# Designing a nanobody against an MmcQ/YjbR family protein

The target is an MmcQ/YjbR family DNA-binding protein from Lactobacillus.

Target sequence: MKREELINYLKDAYDVEPEYMWAKYPNFCVFRYGHGRKWFTILMDAPNKTLGIGDSGTTDVIDVRLAPTQIDDLLASKTPGFLPAYHMNKSNWISVVIEQVTKEQLIKLIAASWENTQK

Starting nanobody, numbered sequentially rather than by an antibody scheme: EVQLVESGGGLVQTGGSLRLSCTASGSIADVLSMGWYRQVPGTQYELVAGIEHYDDIKYEDSVKGRFTISRDNAKNTLYLQMNSLKPEDTGMYYCAGVFEDSDNDSWGQGTQVTVSS

Predicted structure:
Amino acid sequence: MKREELINYLKDAYDVEPEYMWAKYPNFCVFRYGHGRKWFTILMDAPNKTLGIGDSGTTDVIDVRLAPTQIDDLLASKTPGFLPAYHMNKSNWISVVIEQVTKEQLIKLIAASWENTQK
Amino acid sequence: EVQLVESGGGLVQTGGSLRLSCTASGSIADVLSMGWYRQVPGTQYELVAGIEHYDDIKYEDSVKGRFTISRDNAKNTLYLQMNSLKPEDTGMYYCAGVFEDSDNDSWGQGTQVTVSS
Repeated sequence: MKREELINYLKDAYDVEPEYMWAKYPNFCVFRYGHGRKWFTILMDAPNKTLGIGDSGTTDVIDVRLAPTQIDDLLASKTPGFLPAYHMNKSNWISVVIEQVTKEQLIKLIAASWENTQK
Repeated sequence: EVQLVESGGGLVQTGGSLRLSCTASGSIADVLSMGWYRQVPGTQYELVAGIEHYDDIKYEDSVKGRFTISRDNAKNTLYLQMNSLKPEDTGMYYCAGVFEDSDNDSWGQGTQVTVSS
């Protein structure tokens, strides 16, 4: 999925609005769980150098909260589109390159993050 | 995980002032962002004022010129000076901060601000 398509999906499926919390990072936005304060996903144009996938430029990723064993399995298998979490805690979060996974996979990962965030 | 505790809320008349304080259990010197949110029940949280790394400051349009955010890193405390208060400023005010490698952002329990006419 592309950035704009993903934002529209989240707004429609979860009744949420993107919150842009950082003037220095104008394309970083969070999506909060229900009426709560916790975000269940964060969308970022993360630097490729920090992601470990290039020397320059950015890549659109979301951070999703998964079970630590699932994170370990995805990263150990080197499954395309899954990276150690940018910004968030790496034990409970993983970065997903939104253009390198199927729409069906992305929808399921976001739903899992929603479920894990209410805990 | 960093804990945040707000204080300074209360009942005040229109035109009055309040100063909110938010004390962190850890250092705020390298916080990615910190700010004050408010909520009227049944609505979304609204960012009132925020401070980013390098002291970049953002205000919601309706509070510009009346509210001032500041911090004291030696005391690990974020402040919101609220002047010329209006009834529409009434709400629960929350301190929130984003710390690197956190599991999520940190929020206080909130402090009630009530502005009477």

All structures and binding outcomes here are computed, not measured.

## Contacts from the CDR loops

Binder Leu32 in CDR1 rests against target His87, while Asp105 in CDR3 forms a salt bridge with target Arg32 and touches Trp39. What do Leu32Asn and Asp105Gly do together?

Prediction: Binding is reduced. The model cannot place this design reliably, so its contacts are unknown. Losing a hydrophobic side chain, a charge pair or both could be responsible.

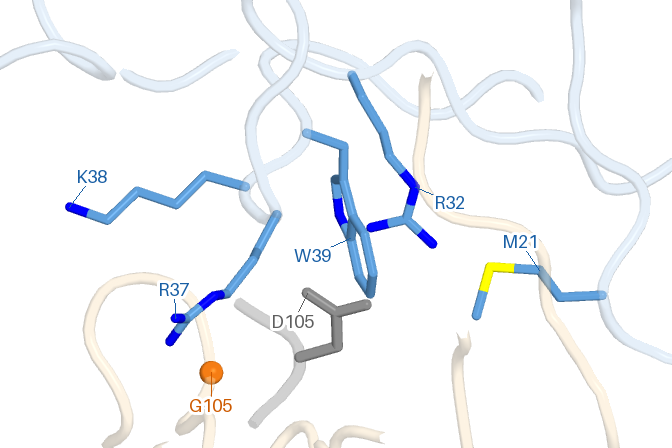
Asp105Gly near target Arg32 and Trp39, with the old side chain gray, the new residue orange and target residues blue. These views use one predicted model apiece and draw its polar contacts as dashes; the text follows the consensus of the predictions, so the two can differ.

Binder Tyr54 in CDR2 grazes target Lys24. Asp103 in CDR3 pairs with target Arg65 and hydrogen-bonds to Asn92 and Trp93. How does a design with Tyr54Phe and Asp103Tyr fare?

Prediction: It is a poorer predicted binder, with no dependable pose. Tyrosine cannot reproduce aspartate's salt bridge, which makes position 103 the likelier cause.

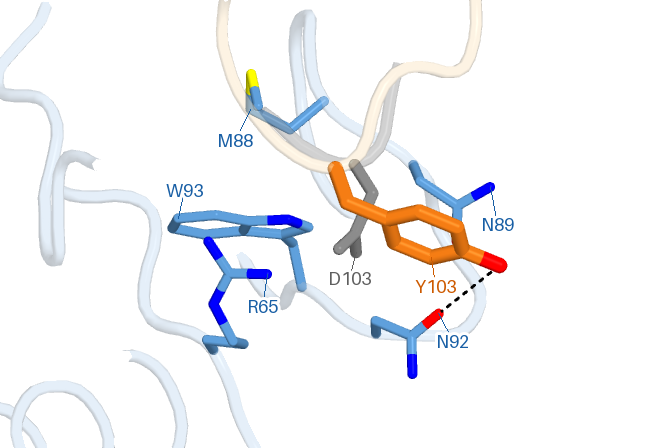
Asp103Tyr beside target Arg65, Asn92 and Trp93.

Binder Leu32 touches target His87, and Ser102 in CDR3 bonds backbone to backbone with target Asn89. What follows from Leu32Ile and Ser102Thr?

Prediction: Binding is essentially unchanged. Both contacts persist, as expected when one branched hydrocarbon replaces another and a hydrogen bond needs only backbone atoms. The starting design remains the best so far.

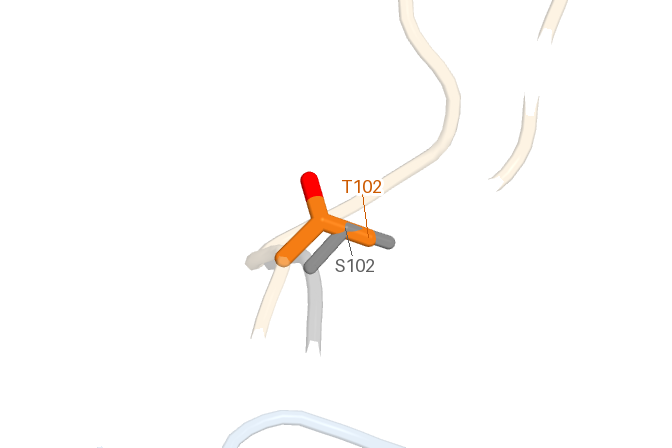
Ser102Thr, with no target residue near enough to be drawn.

## The aromatic patch and its surroundings

Binder Lys58 in CDR2 only brushes target Tyr20, and Val98 in CDR3 lies against target Trp22 and Trp39. What happens with Lys58Arg and Val98Trp?

Prediction: Binding is greatly improved, and this becomes the best design so far. Arg58 meets target Ala23. Trp98 keeps valine's partners and also reaches target Phe28, Ile42, His87 and Met88. Its broad ring probably fills a largely hydrophobic patch that valine leaves partly empty, although the swaps are not tested separately.

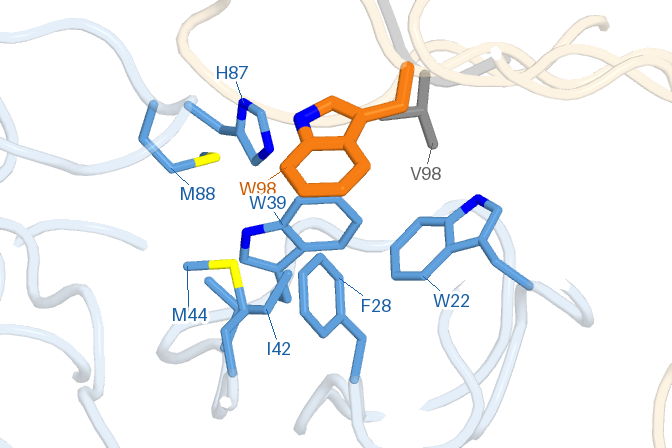
Val98Trp among target Trp22, Phe28, Trp39, Ile42, His87 and Met88.

Binder Asp103 and Asp105 form salt bridges with target Arg65 and Arg32, respectively. What is the effect of Asp103Val with Asp105Asn?

Prediction: The design is far less likely to bind, by the model, and its position on the target is uncertain. Both swaps remove a negative charge facing an arginine, a plausible cause even though asparagine keeps aspartate's shape.

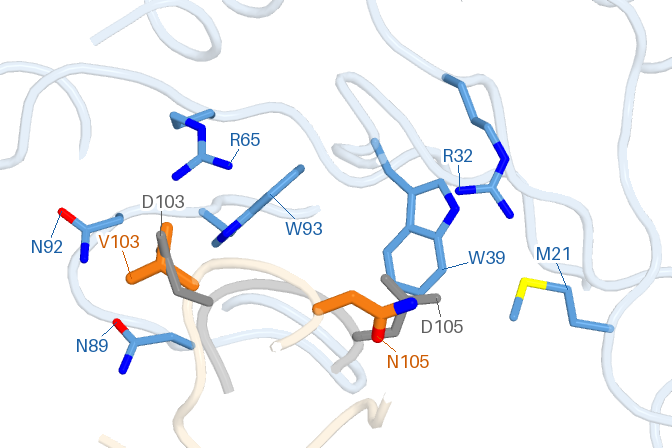
Asp103Val and Asp105Asn near target Arg32, Trp39, Arg65 and Trp93.

Binder Glu52 in CDR2 lies along target Trp22, Ala23 and Lys24, hydrogen-bonding to the backbone of the latter two. Trp98 occupies the aromatic patch. How do Glu52Asp and Trp98His compare?

Prediction: The pair is computed to be unfavorable. Asp52 keeps only target Trp22, and His98 only target Trp39 and Met88. Each resembles its predecessor chemically but seems too small to reach the same partners.

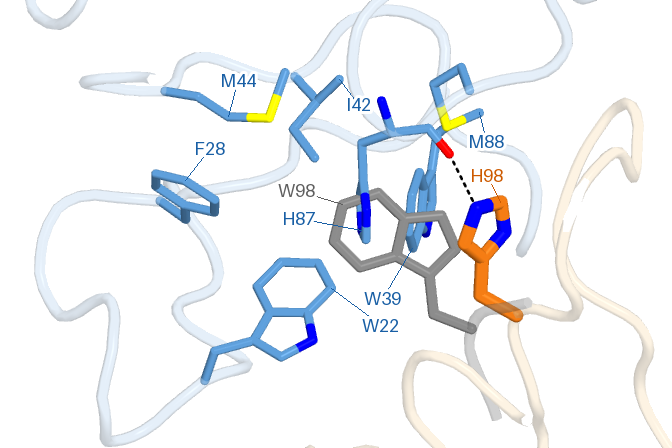
Trp98His amid target Trp22, Phe28, Trp39 and Met88.

In CDR3, binder Glu100 touches and hydrogen-bonds to target His87. Asp101 bonds to the His87 backbone and pairs with target Lys90. What comes of Glu100Gln and Asp101Met?

Prediction: Binding is sharply reduced. The hydrogen bonds survive, but Gln100 no longer packs against target His87, and Met101 lies against Lys90 without a salt bridge. Lost negative charge or added bulk may contribute, but the contacts leave the size of the drop unexplained.

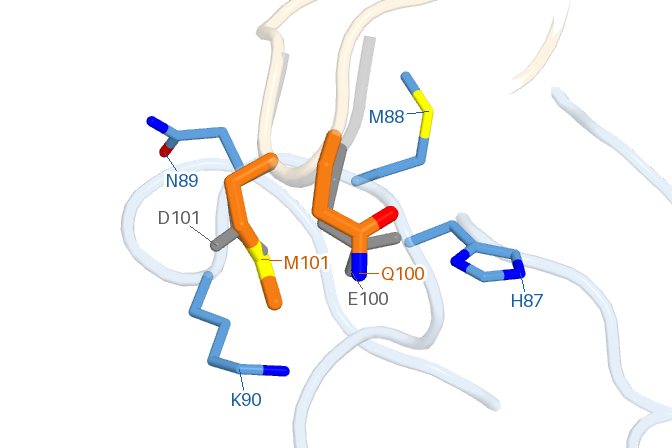
Glu100Gln and Asp101Met near target His87 and Lys90.

## The target's Trp22 and Lys24 loop, and the Arg65 site

Binder His53 in CDR2 sits at the fringe of target Lys24 and Tyr25, while Asp101 contacts target His87 and Lys90. What do His53Asp and Asp101Gly bring?

Prediction: The design is predicted to bind better, and both swaps carry forward. Asp53 settles against target Lys24 and Tyr25, adding a salt bridge to the lysine and a hydrogen bond to the tyrosine, which probably drives the gain. Gly101 keeps the backbone bond to target His87. The Lys90 salt bridge appears dispensable, at least in this combination.

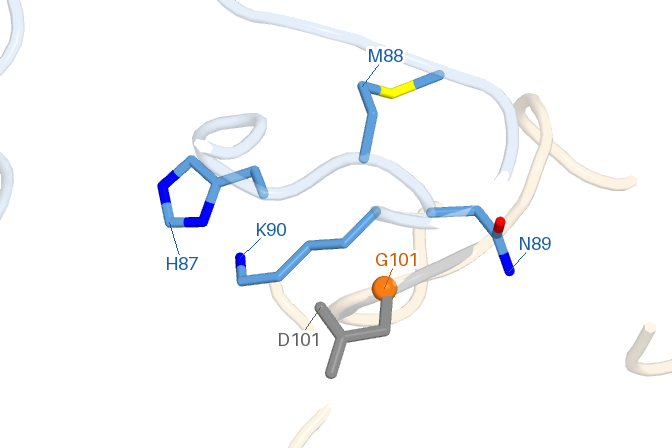
Asp101Gly beside target His87, Asn89 and Lys90.

Binder Glu52 bonds to the backbone of target Ala23 and Lys24, and Asp103 to target Arg65, Asn92 and Trp93. How does the model respond to Glu52Val and Asp103Phe?

Prediction: This is a much poorer predicted binder, for which no trustworthy arrangement emerges. Neither hydrophobic side chain can form hydrogen bonds, so separate polar anchors are probably lost together.

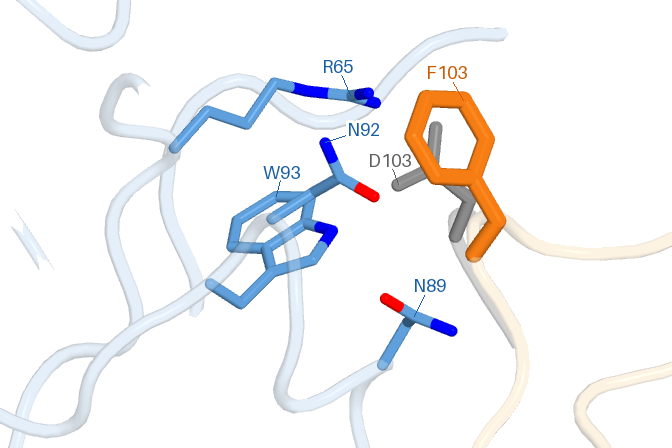
Asp103Phe near target Arg65, Asn89, Asn92 and Trp93.

In CDR1, binder Leu32 contacts target His87, and Ser33 touches and hydrogen-bonds to target Trp22. What results from Leu32Val and Ser33Pro?

Prediction: Binding is greatly reduced. Val32 leaves target His87 and only skims Trp22. Pro33 lies against target Met21 and Trp22 without the hydrogen bond, and binder Asp53 loses target Tyr25. Proline lacks a hydroxyl and restricts the backbone, so it may disturb neighboring contacts as well as its own.

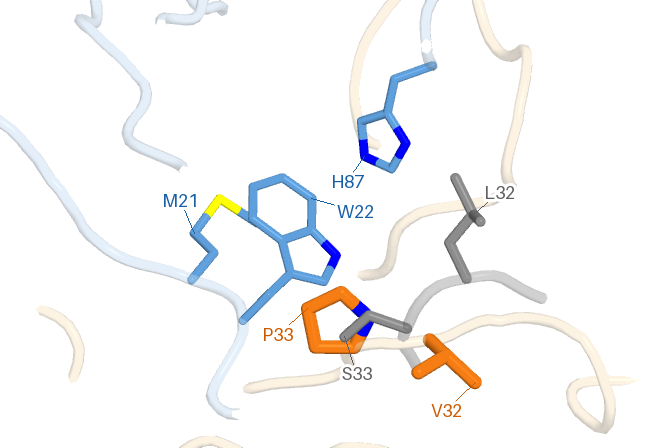
Leu32Val and Ser33Pro near target Met21, Trp22 and His87.

Binder Glu52 touches target Trp22 and bonds to the Ala23 and Lys24 backbone. Asp56, also in CDR2, pairs with target Lys24. What about Glu52Phe with Asp56Glu?

Prediction: These swaps are computed to be strongly unfavorable. Phe52 contacts target Met21 and Trp22 but gives up the backbone bonds. Glu56 touches target Ala23 and Lys24, trading the salt bridge for a bond to the lysine's backbone. The extra packing apparently cannot replace the original polar contacts.

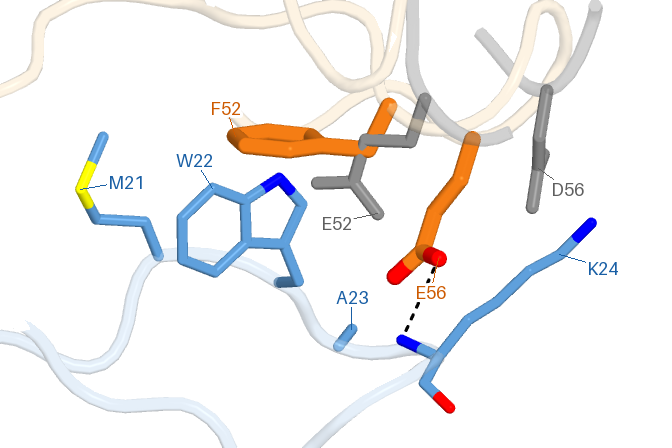
Glu52Phe and Asp56Glu along target Met21, Trp22, Ala23 and Lys24.

Binder Asp53 and Asp103 form salt bridges with target Lys24 and Arg65, respectively. Where do Asp53Leu and Asp103Leu leave the design?

Prediction: It is predicted to bind far worse. Leu53 holds target Lys24 only through a backbone bond. Leu103 makes backbone bonds to target Arg65 and Trp93 and touches Asn89 and Asn92. Leucine is near aspartate in size, so the missing carboxylates are the likely problem.

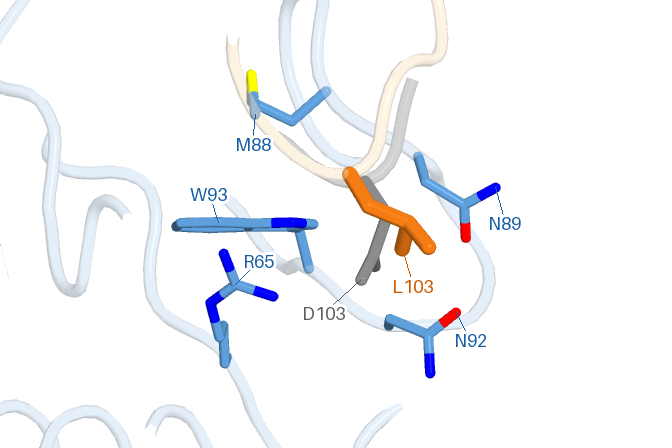
Asp103Leu among target Arg65, Asn89, Asn92 and Trp93.

Binder Ser33 hydrogen-bonds to target Trp22, and Asp53 engages target Lys24 and Tyr25. What changes with Ser33Ala and Asp53Arg?

Prediction: Binding becomes much less likely, by the model. Ala33 still touches target Trp22 but loses the hydrogen bond. Arg53 finds no lasting partner, and binder Asp56 loses its salt bridge to target Lys24. A positive charge beside that lysine plausibly repels it.

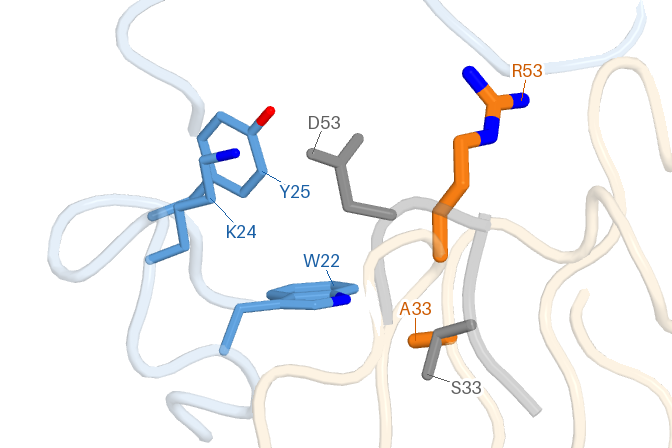
Ser33Ala and Asp53Arg near target Trp22, Lys24 and Tyr25.

Binder Leu32 rests on target His87, and Arg58 on target Ala23. How does the combination of Leu32Val and Arg58Lys perform?

Prediction: Binding is improved, making this the best design so far. Val32 keeps the target His87 contact, and Lys58 touches both target Ala23 and Lys24. Binder framework residues Tyr37 and Trp107 gain contacts with target Met21, so a small shift in seating may explain the gain. In hindsight, Pro33 probably caused the earlier loss alongside Val32, and Trp98 the earlier gain alongside Arg58.

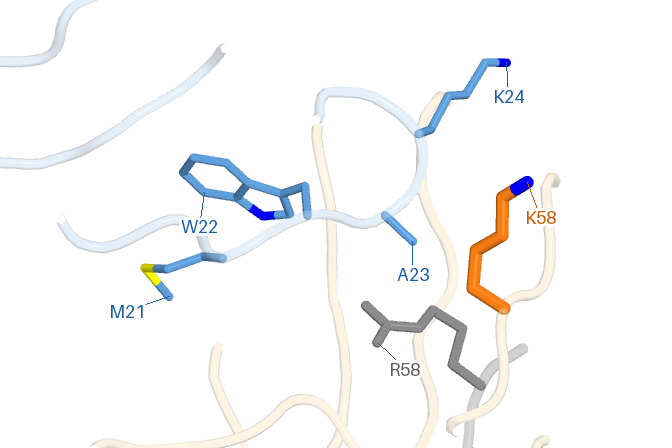
Arg58Lys beside target Met21, Trp22, Ala23 and Lys24.

## Polar contacts in CDR3 and the neighboring loops

Binder Glu100 touches and hydrogen-bonds to target His87, while Asp103 pairs with target Arg65. What is the result of Glu100Thr and Asp103Gln?

Prediction: The design is a poorer predicted binder. Thr100 hardly reaches target His87. Gln103 hydrogen-bonds to target Asn89, Asn92 and Trp93 and makes a backbone bond to Arg65, but has no salt bridge. Neutral hydrogen bonds may be only a partial substitute for the charge.

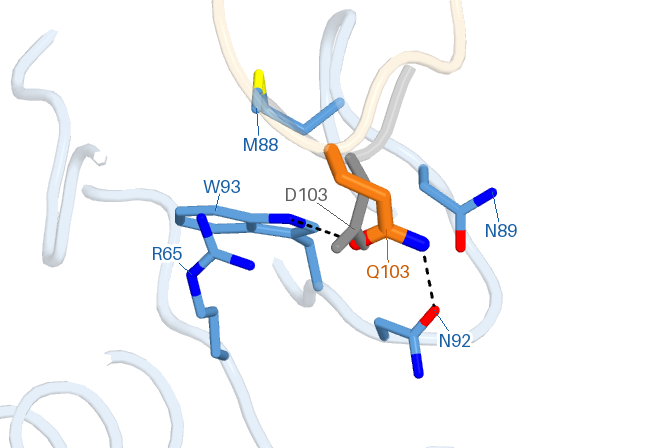
Asp103Gln among target Arg65, Asn89, Asn92 and Trp93.

Binder Asp53 bonds to target Lys24 and Tyr25, and Gly101 to the backbone of target His87. What do Asp53Asn and Gly101Lys do?

Prediction: Binding is much reduced. Asn53 has only a faint hold on target Lys24 and Tyr25, suggesting that aspartate's charge matters beyond its shape. Lys101 keeps the backbone bond and adds nothing, and its charge may sit poorly near target Lys90.

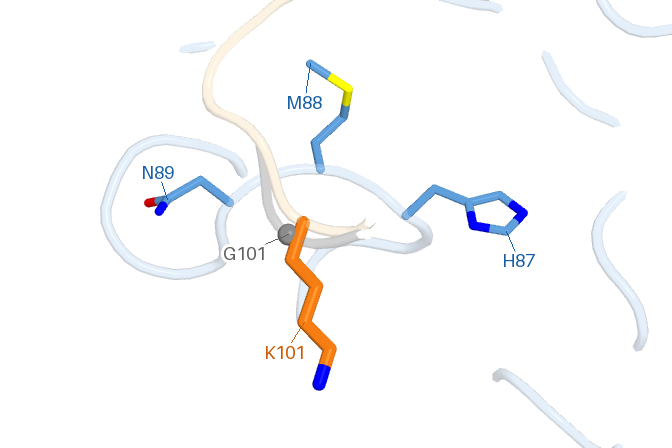
Gly101Lys beside target His87, Met88 and Asn89.

Binder Ser33 hydrogen-bonds to target Trp22. Asn104 in CDR3 lies against target Lys38 and Trp39, bonding to the Trp39 backbone. How do Ser33Leu and Asn104Tyr fare?

Prediction: The pair is computed to be highly unfavorable. Leu33 touches target Met21 and Trp22, and Tyr104 extends to target Arg65, Trp93 and Thr117. However, both original hydrogen bonds disappear, as does the salt bridge from binder Asp53 to target Lys24. The added bulk probably displaces well-matched polar contacts.

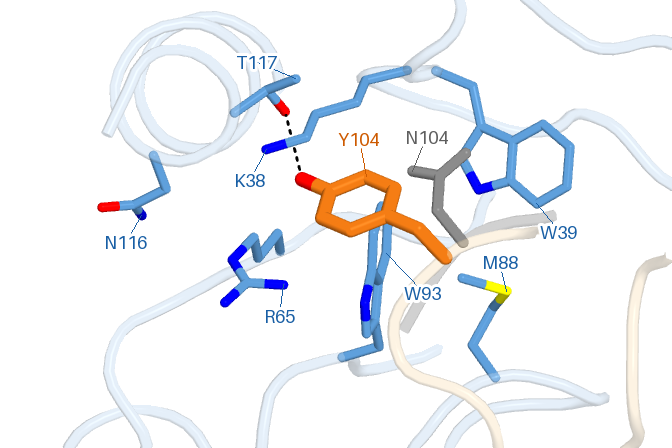
Asn104Tyr near target Lys38, Trp39, Arg65, Trp93 and Thr117.

Binder Glu52 spans target Trp22 to Lys24, and Asp103 engages target Arg65, Asn92 and Trp93. What follows from Glu52Ser and Asp103Thr?

Prediction: This design is predicted to bind far worse. Ser52 scarcely meets target Trp22, and Thr103 makes only backbone bonds to target Arg65 and Trp93. Short hydroxyl side chains seem to lack the reach and charge these sites favor.

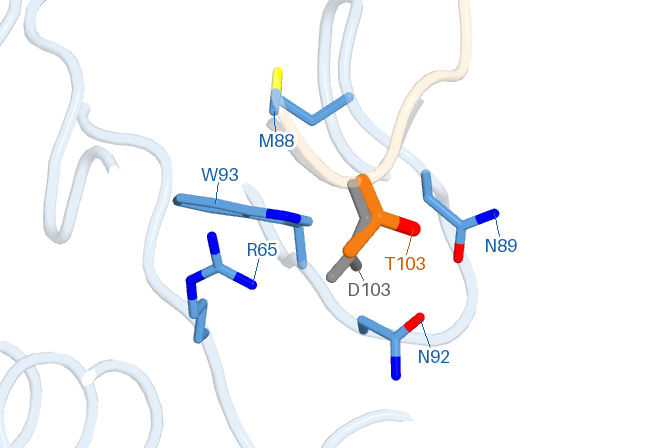
Asp103Thr near target Arg65, Asn92 and Trp93.

## What this target wants

The overall best design carries Leu32Val, His53Asp, Val98Trp and Asp101Gly, with position 58 back to lysine. It is predicted to bind far better than the start, with a confidently modelled interface.

Final sequence: EVQLVESGGGLVQTGGSLRLSCTASGSIADVVSMGWYRQVPGTQYELVAGIEDYDDIKYEDSVKGRFTISRDNAKNTLYLQMNSLKPEDTGMYYCAGWFEGSDNDSWGQGTQVTVSS

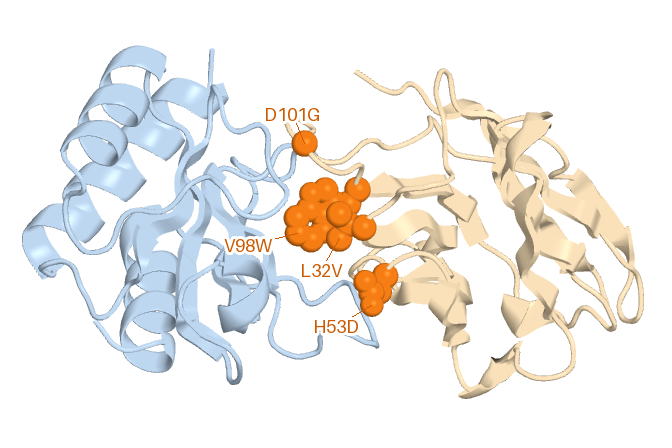
The final complex, with the target pale blue, the binder pale orange and side chains that differ from the start as orange spheres.

Because the swaps come in pairs, each position's role is an inference. The predictions favor a large aromatic at binder position 98, where tryptophan covers target Trp22, Trp39, Ile42, His87 and Met88.

Around it, they favor acidic binder residues: Asp53 and Asp56 facing target Lys24, Asp103 facing target Arg65, and Asp105 facing target Arg32. Every design that replaces one of these aspartates is a poorer predicted binder. Glutamate suits binder positions 52 and 100, where it reaches the target's Ala23 and Lys24 backbone and its His87, respectively.

The model also favors keeping the small hydrogen-bonding side chains of binder Ser33 and Asn104, against target Trp22 and Trp39. Binder position 32 accepts leucine, isoleucine or valine. Positions 101 and 102 bond through their backbones, with glycine suiting the first and serine or threonine the second.

The predictions argue against shrinking Trp98, neutralizing or reversing the key negative charges, placing long side chains at 101, and trading polar anchors for hydrophobic bulk.